Engineer: The target is a STAS domain-containing protein: MGGVPGSLVGDVSVAPGRLAVQLRPPPRHCDRTVVRLRGELASGKAPRVRRRLLRAFARAPSVMEVDLGKVTYLAPEVRGLLLAAAASARRSGACFVITRASPLSLRVLEELGMRRLTDAPLPPGP

The starting antibody Fv, with each chain numbered sequentially, is: VH: EVQLVQSGAEVKKPGSSVKVSCKASGGTFRNNIFSWVRQAPGQGLEWMGAIIVARGFTNYAQKFQGRVTITADESTSTAYMELSSLRSEDTAVYYCARRDRSQPRVLYWGQGTLVTVSS VL: NFMLTQPHSVSESPGKTVTISCTRSSGRIEDYLVQWYQQRPGSAPTTVIYEDSKRPSGVPDRFSGSIDSSSNSASLTISGLKTEDEADYYCQSIGWNPATGVFGGGTKLTVL

In silico complex, binder last:
Amino acid sequence: MGGVPGSLVGDVSVAPGRLAVQLRPPPRHCDRTVVRLRGELASGKAPRVRRRLLRAFARAPSVMEVDLGKVTYLAPEVRGLLLAAAASARRSGACFVITRASPLSLRVLEELGMRRLTDAPLPPGP
Amino acid sequence: EVQLVQSGAEVKKPGSSVKVSCKASGGTFRNNIFSWVRQAPGQGLEWMGAIIVARGFTNYAQKFQGRVTITADESTSTAYMELSSLRSEDTAVYYCARRDRSQPRVLYWGQGTLVTVSS
Amino acid sequence: NFMLTQPHSVSESPGKTVTISCTRSSGRIEDYLVQWYQQRPGSAPTTVIYEDSKRPSGVPDRFSGSIDSSSNSASLTISGLKTEDEADYYCQSIGWNPATGVFGGGTKLTVL
Repeated sequence: MGGVPGSLVGDVSVAPGRLAVQLRPPPRHCDRTVVRLRGELASGKAPRVRRRLLRAFARAPSVMEVDLGKVTYLAPEVRGLLLAAAASARRSGACFVITRASPLSLRVLEELGMRRLTDAPLPPGP
Repeated sequence: EVQLVQSGAEVKKPGSSVKVSCKASGGTFRNNIFSWVRQAPGQGLEWMGAIIVARGFTNYAQKFQGRVTITADESTSTAYMELSSLRSEDTAVYYCARRDRSQPRVLYWGQGTLVTVSS
Repeated sequence: NFMLTQPHSVSESPGKTVTISCTRSSGRIEDYLVQWYQQRPGSAPTTVIYEDSKRPSGVPDRFSGSIDSSSNSASLTISGLKTEDEADYYCQSIGWNPATGVFGGGTKLTVL
């Protein structure tokens, strides 16, 4: 599992040896849909997150990106949604990536076996 | 601005195949998701399958798996549905419907193509 | 593997309000996007509601859509009924795979 987008330390990365090849490389920039989540995503927020992901999937993007840069907490139900969304993207031939996850969020994602869902390497730090 | 124009009615014998075309205008063809839906006389709408043009990804209803092939030709902006091993119960109006992944997610429908299967 | 159940027919007088239900047999209705289509005799279907409650351009605001979690159903409501509303109405639910579509059995609306 590897690949770390957006943040030098906090991003989930694409796994070594199982890079974006399993997720298919994005064909081009204009085929990307970004769902930007923010704040404390407690279990009560799961229905709203689900509907945002559903609406994004309806666009049939080649790359579905979920940006966690402003997310402070991920309830288990929301983590389950992200995993389900990634599985669905794979079945329909789309890439699913998680970007800008904080160090805490990355630890949670890693513990759930989701680290390989992260985007490409980090930009250089300041 | 968006139009879907389907090929004309066809009369087919049992055991043969039919290929219905659906020419799209308006928007960017590559951004389309095309669905094929049929309606037997006096019956409801029955989803057959779909194609995501940009990815060449197809998905078929289990009932039609093995008999239906859905394709798209970007050079002519045309989607196709081919149904093989026709039987009398395949007599129906066949609709194409499209959704543009870069615009509102409203489904737009073609005018329908009557396929009659009889000997 | 699920079904969308609609009443076979409904009828109501001009000027009145009718509600057409669409009940999902498994899974929670709120976990899907619901579409509604109108089909007049001899014509192709047209979209009257998408994403549960949104109207395409040109569809009058007397058409509305809603979701009811307790009955696991979606509803299409048509107020101020006109004779031109006489048609068959179909619901559809859309999940994670955009290349799918399951239709309800359809409801014949008669405006008497």

Analyst: Every structure and binding outcome here is a prediction, not a measurement.

Engineer: What does the first step, heavy F57A/R105E, do?

Analyst: Predicted binding is essentially unchanged, so the starting design remains the incumbent. Heavy Glu105 replaces a like-charge encounter with target Arg59 by a salt bridge, but gives up packing against target Arg55 and Ala58. Heavy Ala57 hardly reaches target Ser92. The gains and losses may cancel.

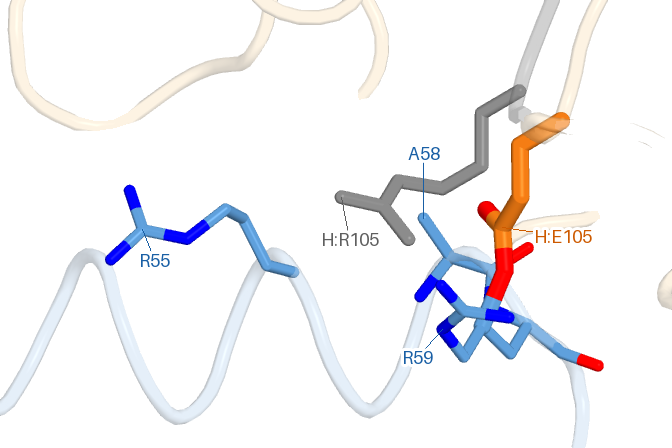
Heavy R105E, with the old side chain gray, the new one orange, and target Arg55, Ala58 and Arg59 blue. Each close-up shows one of several predicted models, with close polar atoms joined by dashes; the text counts only contacts that most of the models share.

Engineer: How about heavy F57L with light P98V?

Analyst: Computed binding goes down. Heavy Leu57 still meets target Ser92, while light Val98 rests on target Ala58 instead of Ala60. The binder shifts, and heavy Arg55 loses its hydrogen bonds to target Ser92, a plausible source of the cost.

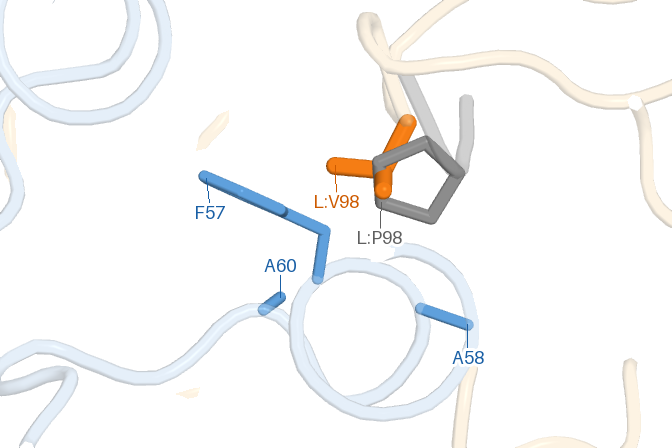
Light P98V beside target Phe57, Ala58 and Ala60.

Engineer: And heavy R55I/R101K?

Analyst: That is predicted to bind far worse, with no reliable placement on the target. In the incumbent, heavy Arg55 hydrogen-bonds to target Ser92, and heavy Arg101 pairs with target Asp31. Isoleucine's side chain cannot hydrogen-bond, and lysine offers fewer donors than arginine, so either change could be responsible.

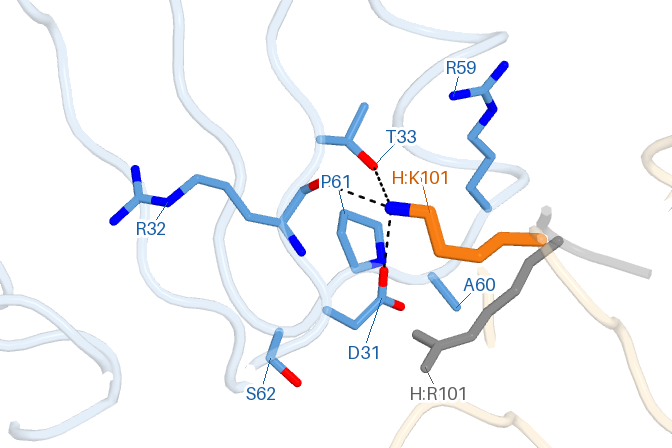
Heavy R101K near target Asp31, Arg59 and Ala60.

Engineer: What happens with heavy R99I and light D31E?

Analyst: Computed binding holds steady, and the incumbent stays. Light Glu31 preserves the salt bridge to target Arg50, suggesting that either acid serves. Heavy position 99 loses only a glancing contact with target Ala58, and light Glu30 drops a backbone hydrogen bond to target Arg51.

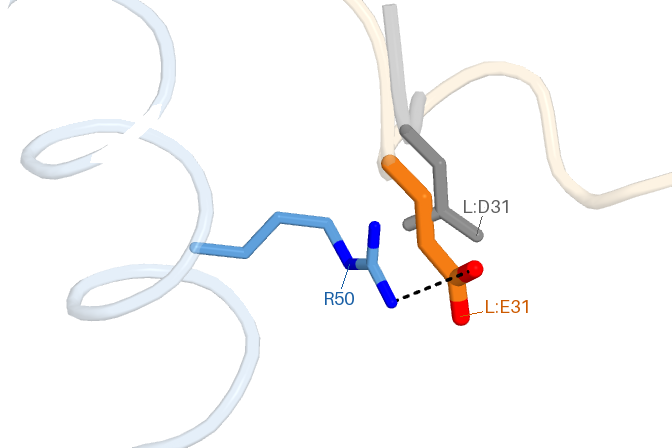
Light D31E next to target Arg50.

Engineer: What about heavy A54L/V106I with light W96F?

Analyst: The modelled interface improves, making this the incumbent. Heavy Leu54 reaches target Asp31, where alanine had no stable contact. Light Phe96 keeps tryptophan's contacts with target Leu53, Leu54, Phe57, Ala85 and Ser88, and adds Ala84 in this largely hydrophobic helical patch. Heavy Ile106 stays off the target. Added packing may explain the gain, though no change is isolated.

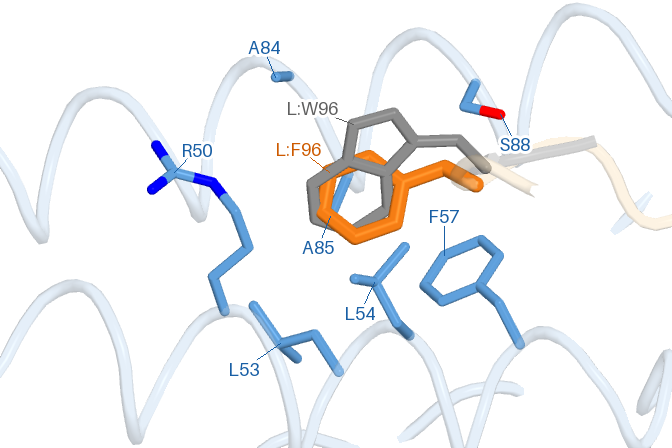
Light W96F among target Leu53, Leu54, Phe57, Ala84, Ala85 and Ser88.

Engineer: How does heavy R101K with light D31P/Y32F fare?

Analyst: Predicted binding is sharply reduced. Heavy Lys101 keeps the charge but loses the salt bridge to target Asp31 and the hydrogen bonds to the backbone of target Arg59 and Ala60. Light Pro31 cannot form a salt bridge with target Arg50, and light Phe32 loses a backbone hydrogen bond to target Arg51.

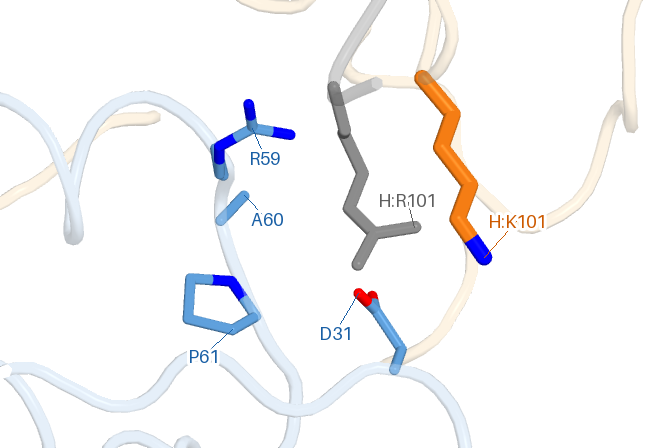
Heavy R101K with target Asp31, Arg59, Ala60 and Pro61.

Engineer: And heavy R55Y/R101D with light R28L/G95A?

Analyst: Computed binding falls steeply, leaving no trustworthy pose to inspect. Both heavy arginines had hydrogen-bonded to the target's backbone, and heavy Asp101 might repel target Asp31. Any benefit from removing light Arg28's charge near target Arg50, or enlarging light Gly95 near target Leu54, is hidden.

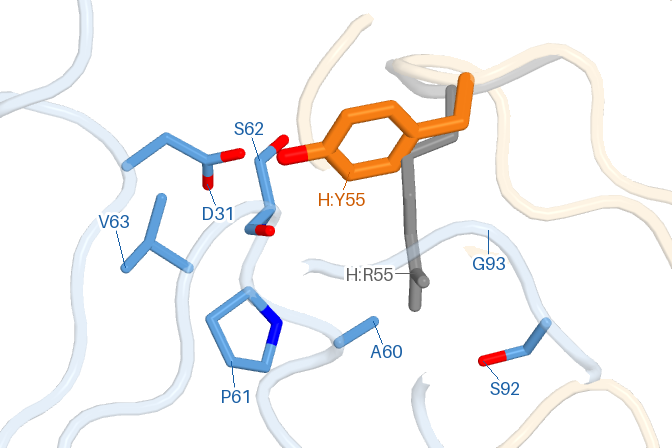
Heavy R55Y, laid onto the earlier design's pose, near target Ala60, Pro61, Ser62 and Ser92.

Engineer: What comes of heavy F57G with light D52Y?

Analyst: The modelled interface deteriorates badly. Heavy Gly57 loses the ring's packing against target Arg91 and Ser92, while light Tyr52 gives up the salt bridge to target Arg51. Heavy Arg55 trades its bond to target Ser92's side chain for backbone bonds elsewhere. Since alanine at heavy 57 seemed tolerable, the lost acid is a suspect, though glycine could also loosen the loop.

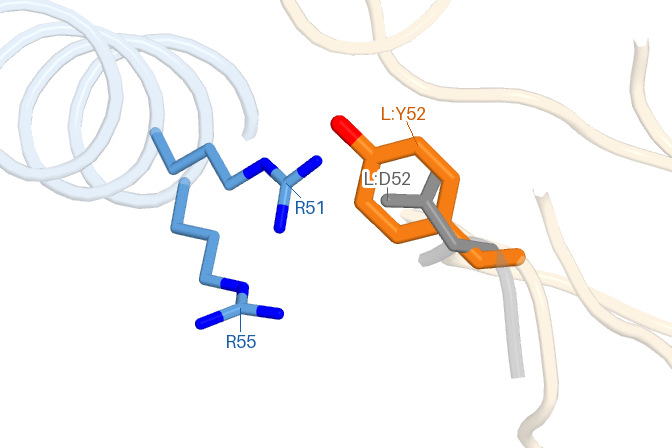
Light D52Y beside target Arg51 and Arg55.

Engineer: What does heavy S102F with light N97D do?

Analyst: It is predicted to bind better and becomes the incumbent. Heavy Phe102 lies against target Arg59, which serine only grazed. Light Asp97 turns faint contact into hydrogen bonds with target Ser88 and a salt bridge with target Arg91. Rings and acids both suit arginine, and together these gains apparently outweigh contacts lost at target Ala60 and Arg55.

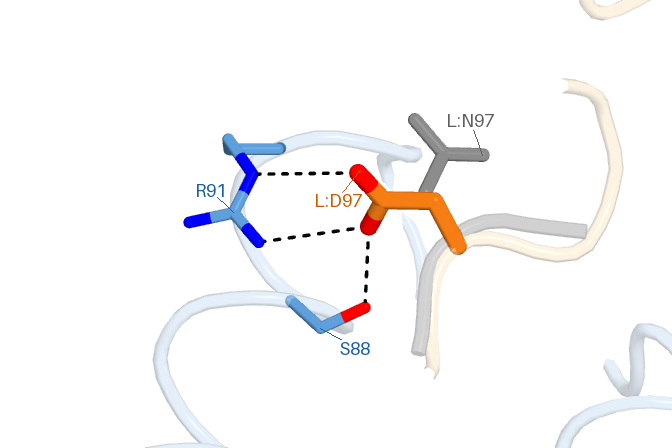
Light N97D with target Ser88 and Arg91, the old binder laid onto the new pose.

Engineer: How about heavy R30I/L54W with light L33Y/F96L?

Analyst: Predicted binding is reduced, and the contacts do not show why. Light Leu96 keeps phenylalanine's packing partners and adds a backbone hydrogen bond to target Ser88, while light Tyr33 gains a hydrogen bond to target Arg55. Heavy Trp54 still meets target Asp31, and heavy Ile30 brushes target Arg28.

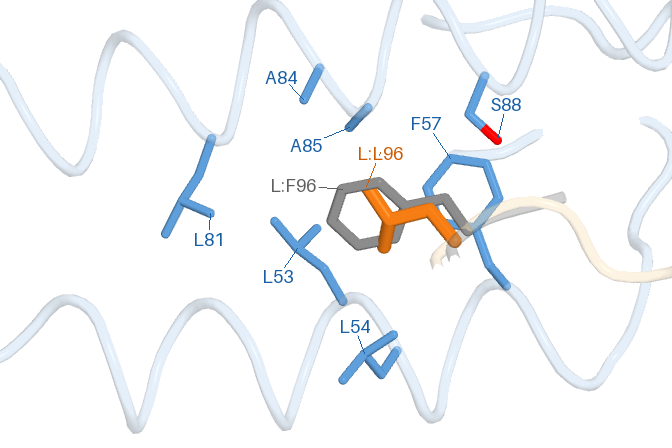
Light F96L among target Leu53, Leu54, Phe57, Ala84, Ala85 and Ser88.

Engineer: And heavy N31D/L107D with light Y32G/I94F?

Analyst: Computed binding goes up, so all four changes are carried forward. Light Phe94 reaches target Ala58, which isoleucine did not. The pose moves, bringing light Pro98 against target Phe57 and Ala58, although hydrogen bonds from heavy Arg99 and light Asp97 are lost. Light Gly32 only skims target Leu54, and neither new aspartate makes lasting contact. Broader hydrophobic coverage may help, as may extra negative charge facing an arginine-rich target.

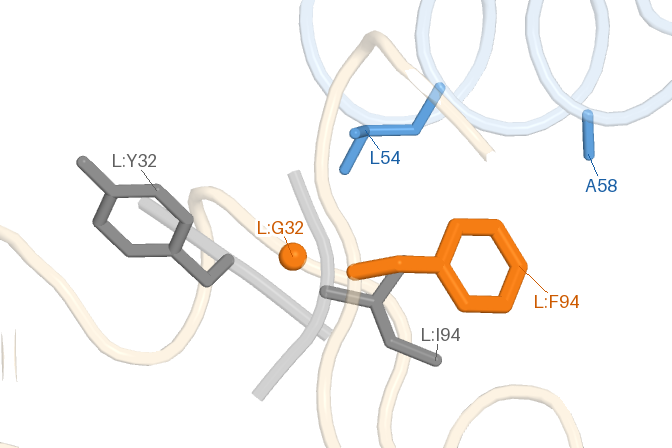
Light Y32G/I94F near target Leu54 and Ala58.

Engineer: What happens with heavy R55F and light E30W/P98L?

Analyst: This is predicted to bind much worse. Heavy Phe55 still touches target Ser62 but cannot reproduce arginine's hydrogen bonds to target Ala60, Pro61 and Ser92, probably a major loss. Light Leu98 lets go of target Ala60, and the pose shifts. Light Trp30 adds contact with target Pro47, evidently without compensating.

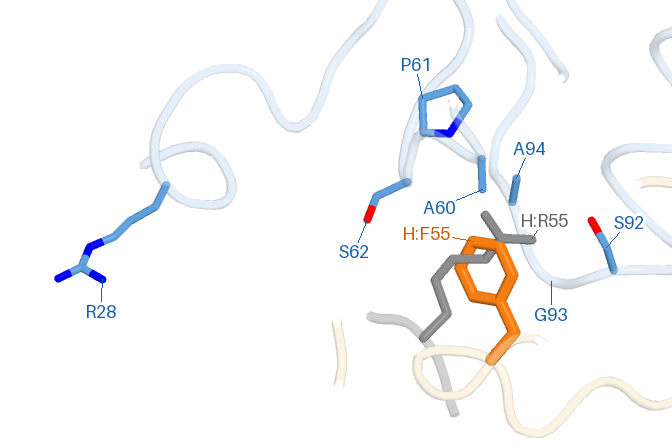
Heavy R55F among target Ala60, Pro61, Ser62 and Ser92.

Engineer: What about heavy R101K with light D31N/F96M?

Analyst: The modelled interface deteriorates. In a shifted pose, heavy Lys101 retains the salt bridge to target Asp31 but not the bond to target Arg59's backbone. Light Asn31 holds target Arg50 by a hydrogen bond instead of a salt bridge, and light Met96 loses target Leu54, Ala84 and Ser88. Each seemingly mild change may cost something.

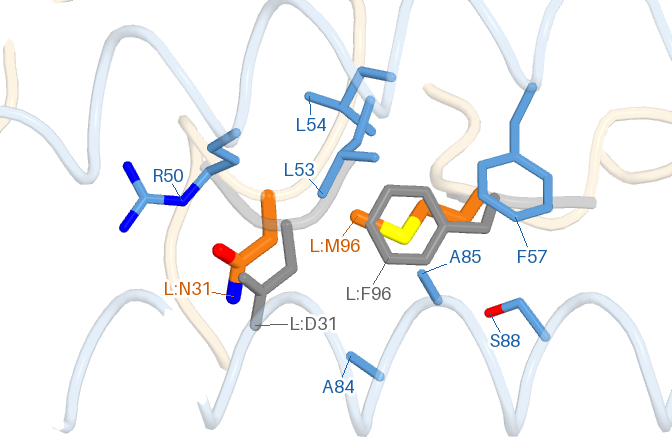
Light D31N/F96M with target Arg50, Leu53, Leu54, Phe57 and Ala85.

Engineer: How does heavy V53Q/R101V with light G32I fare?

Analyst: Computed binding drops a long way. Heavy Val101 touches target Ala60 but loses arginine's polar links to target Asp31 and Arg59, which likely matters most, and the binder repositions. Light Ile32 gains a backbone hydrogen bond to target Arg51, while heavy Gln53 makes no stable contact.

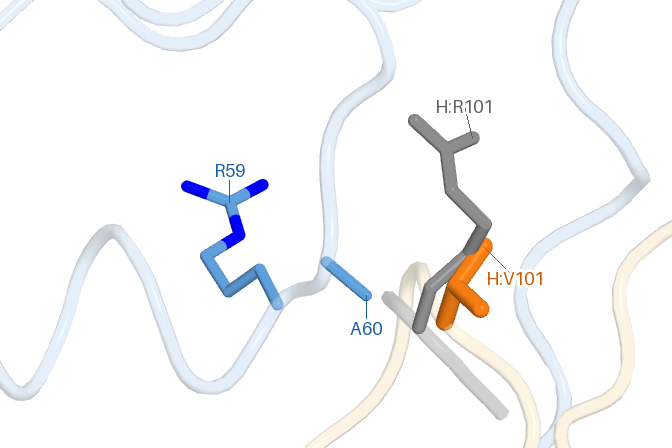
Heavy R101V beside target Arg59 and Ala60, the old binder laid onto the new pose.

Engineer: And heavy N32S/F57V with light R28S/G101R?

Analyst: Predicted binding is reduced. Heavy Val57 keeps target Ser92 but loses Arg91. The pose shifts, and despite some new contacts, heavy Leu54 leaves target Asp31 and heavy Arg55 loses its bond to target Ser92's side chain. These losses may outweigh removing light Arg28's charge near target Arg50. Heavy Ser32 and light Arg101 do not engage the target.

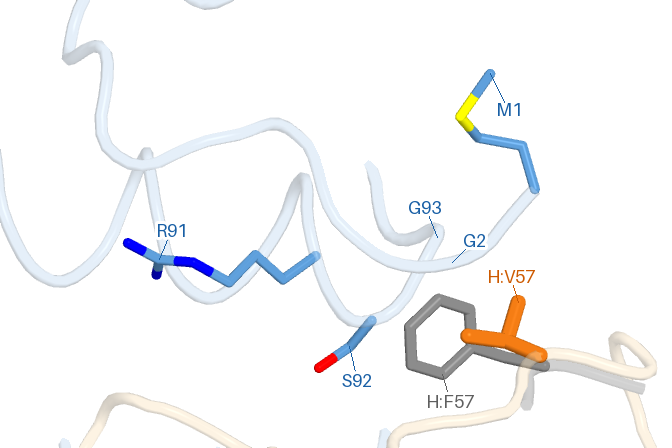
Heavy F57V near target Arg91, Ser92 and Gly93.

Engineer: Which design is best overall?

Analyst: The incumbent from step eleven, carrying heavy N31D/A54L/S102F/V106I/L107D and light Y32G/I94F/W96F/N97D, is predicted to bind far better than the start, with a confidently modelled interface: VH: EVQLVQSGAEVKKPGSSVKVSCKASGGTFRDNIFSWVRQAPGQGLEWMGAIIVLRGFTNYAQKFQGRVTITADESTSTAYMELSSLRSEDTAVYYCARRDRFQPRIDYWGQGTLVTVSS VL: NFMLTQPHSVSESPGKTVTISCTRSSGRIEDGLVQWYQQRPGSAPTTVIYEDSKRPSGVPDRFSGSIDSSSNSASLTISGLKTEDEADYYCQSFGFDPATGVFGGGTKLTVL

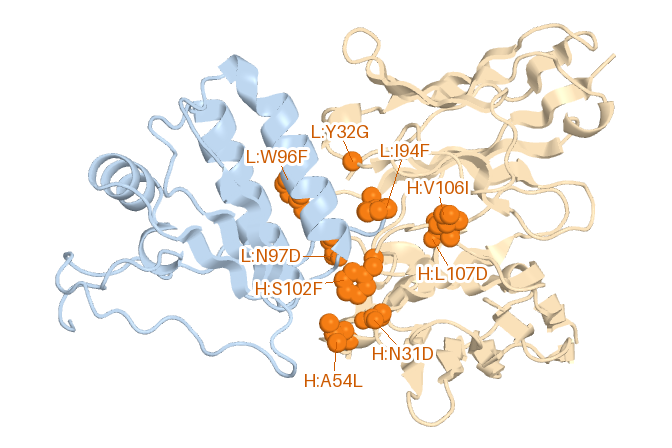
The whole final complex, with the target pale blue, the binder pale orange, and side chains that differ from the start as orange spheres.

Engineer: What does this target want from a binder?

Analyst: The predictions favor arginines at heavy 55 and 101, hydrogen-bonding to the target's backbone around Arg59 to Pro61 and Ser92, and pairing with its Asp31. They favor light Phe94, Phe96 and Pro98 over the target's hydrophobic helical patch, heavy Leu54 against target Asp31, and heavy Phe57 and Phe102 against target Arg91 and Arg59. Acids at light 31, 51 and 52 complement target Arg50, Arg55 and Arg51, respectively.

Because the changes come in groups, these preferences are inferences. Still, the predictions argue against neutralizing light Asp31 or Asp52, swapping light Phe96 for a nonaromatic side chain, or replacing light Pro98. Above all, they disfavor replacing heavy Arg55 or Arg101, even with lysine at 101.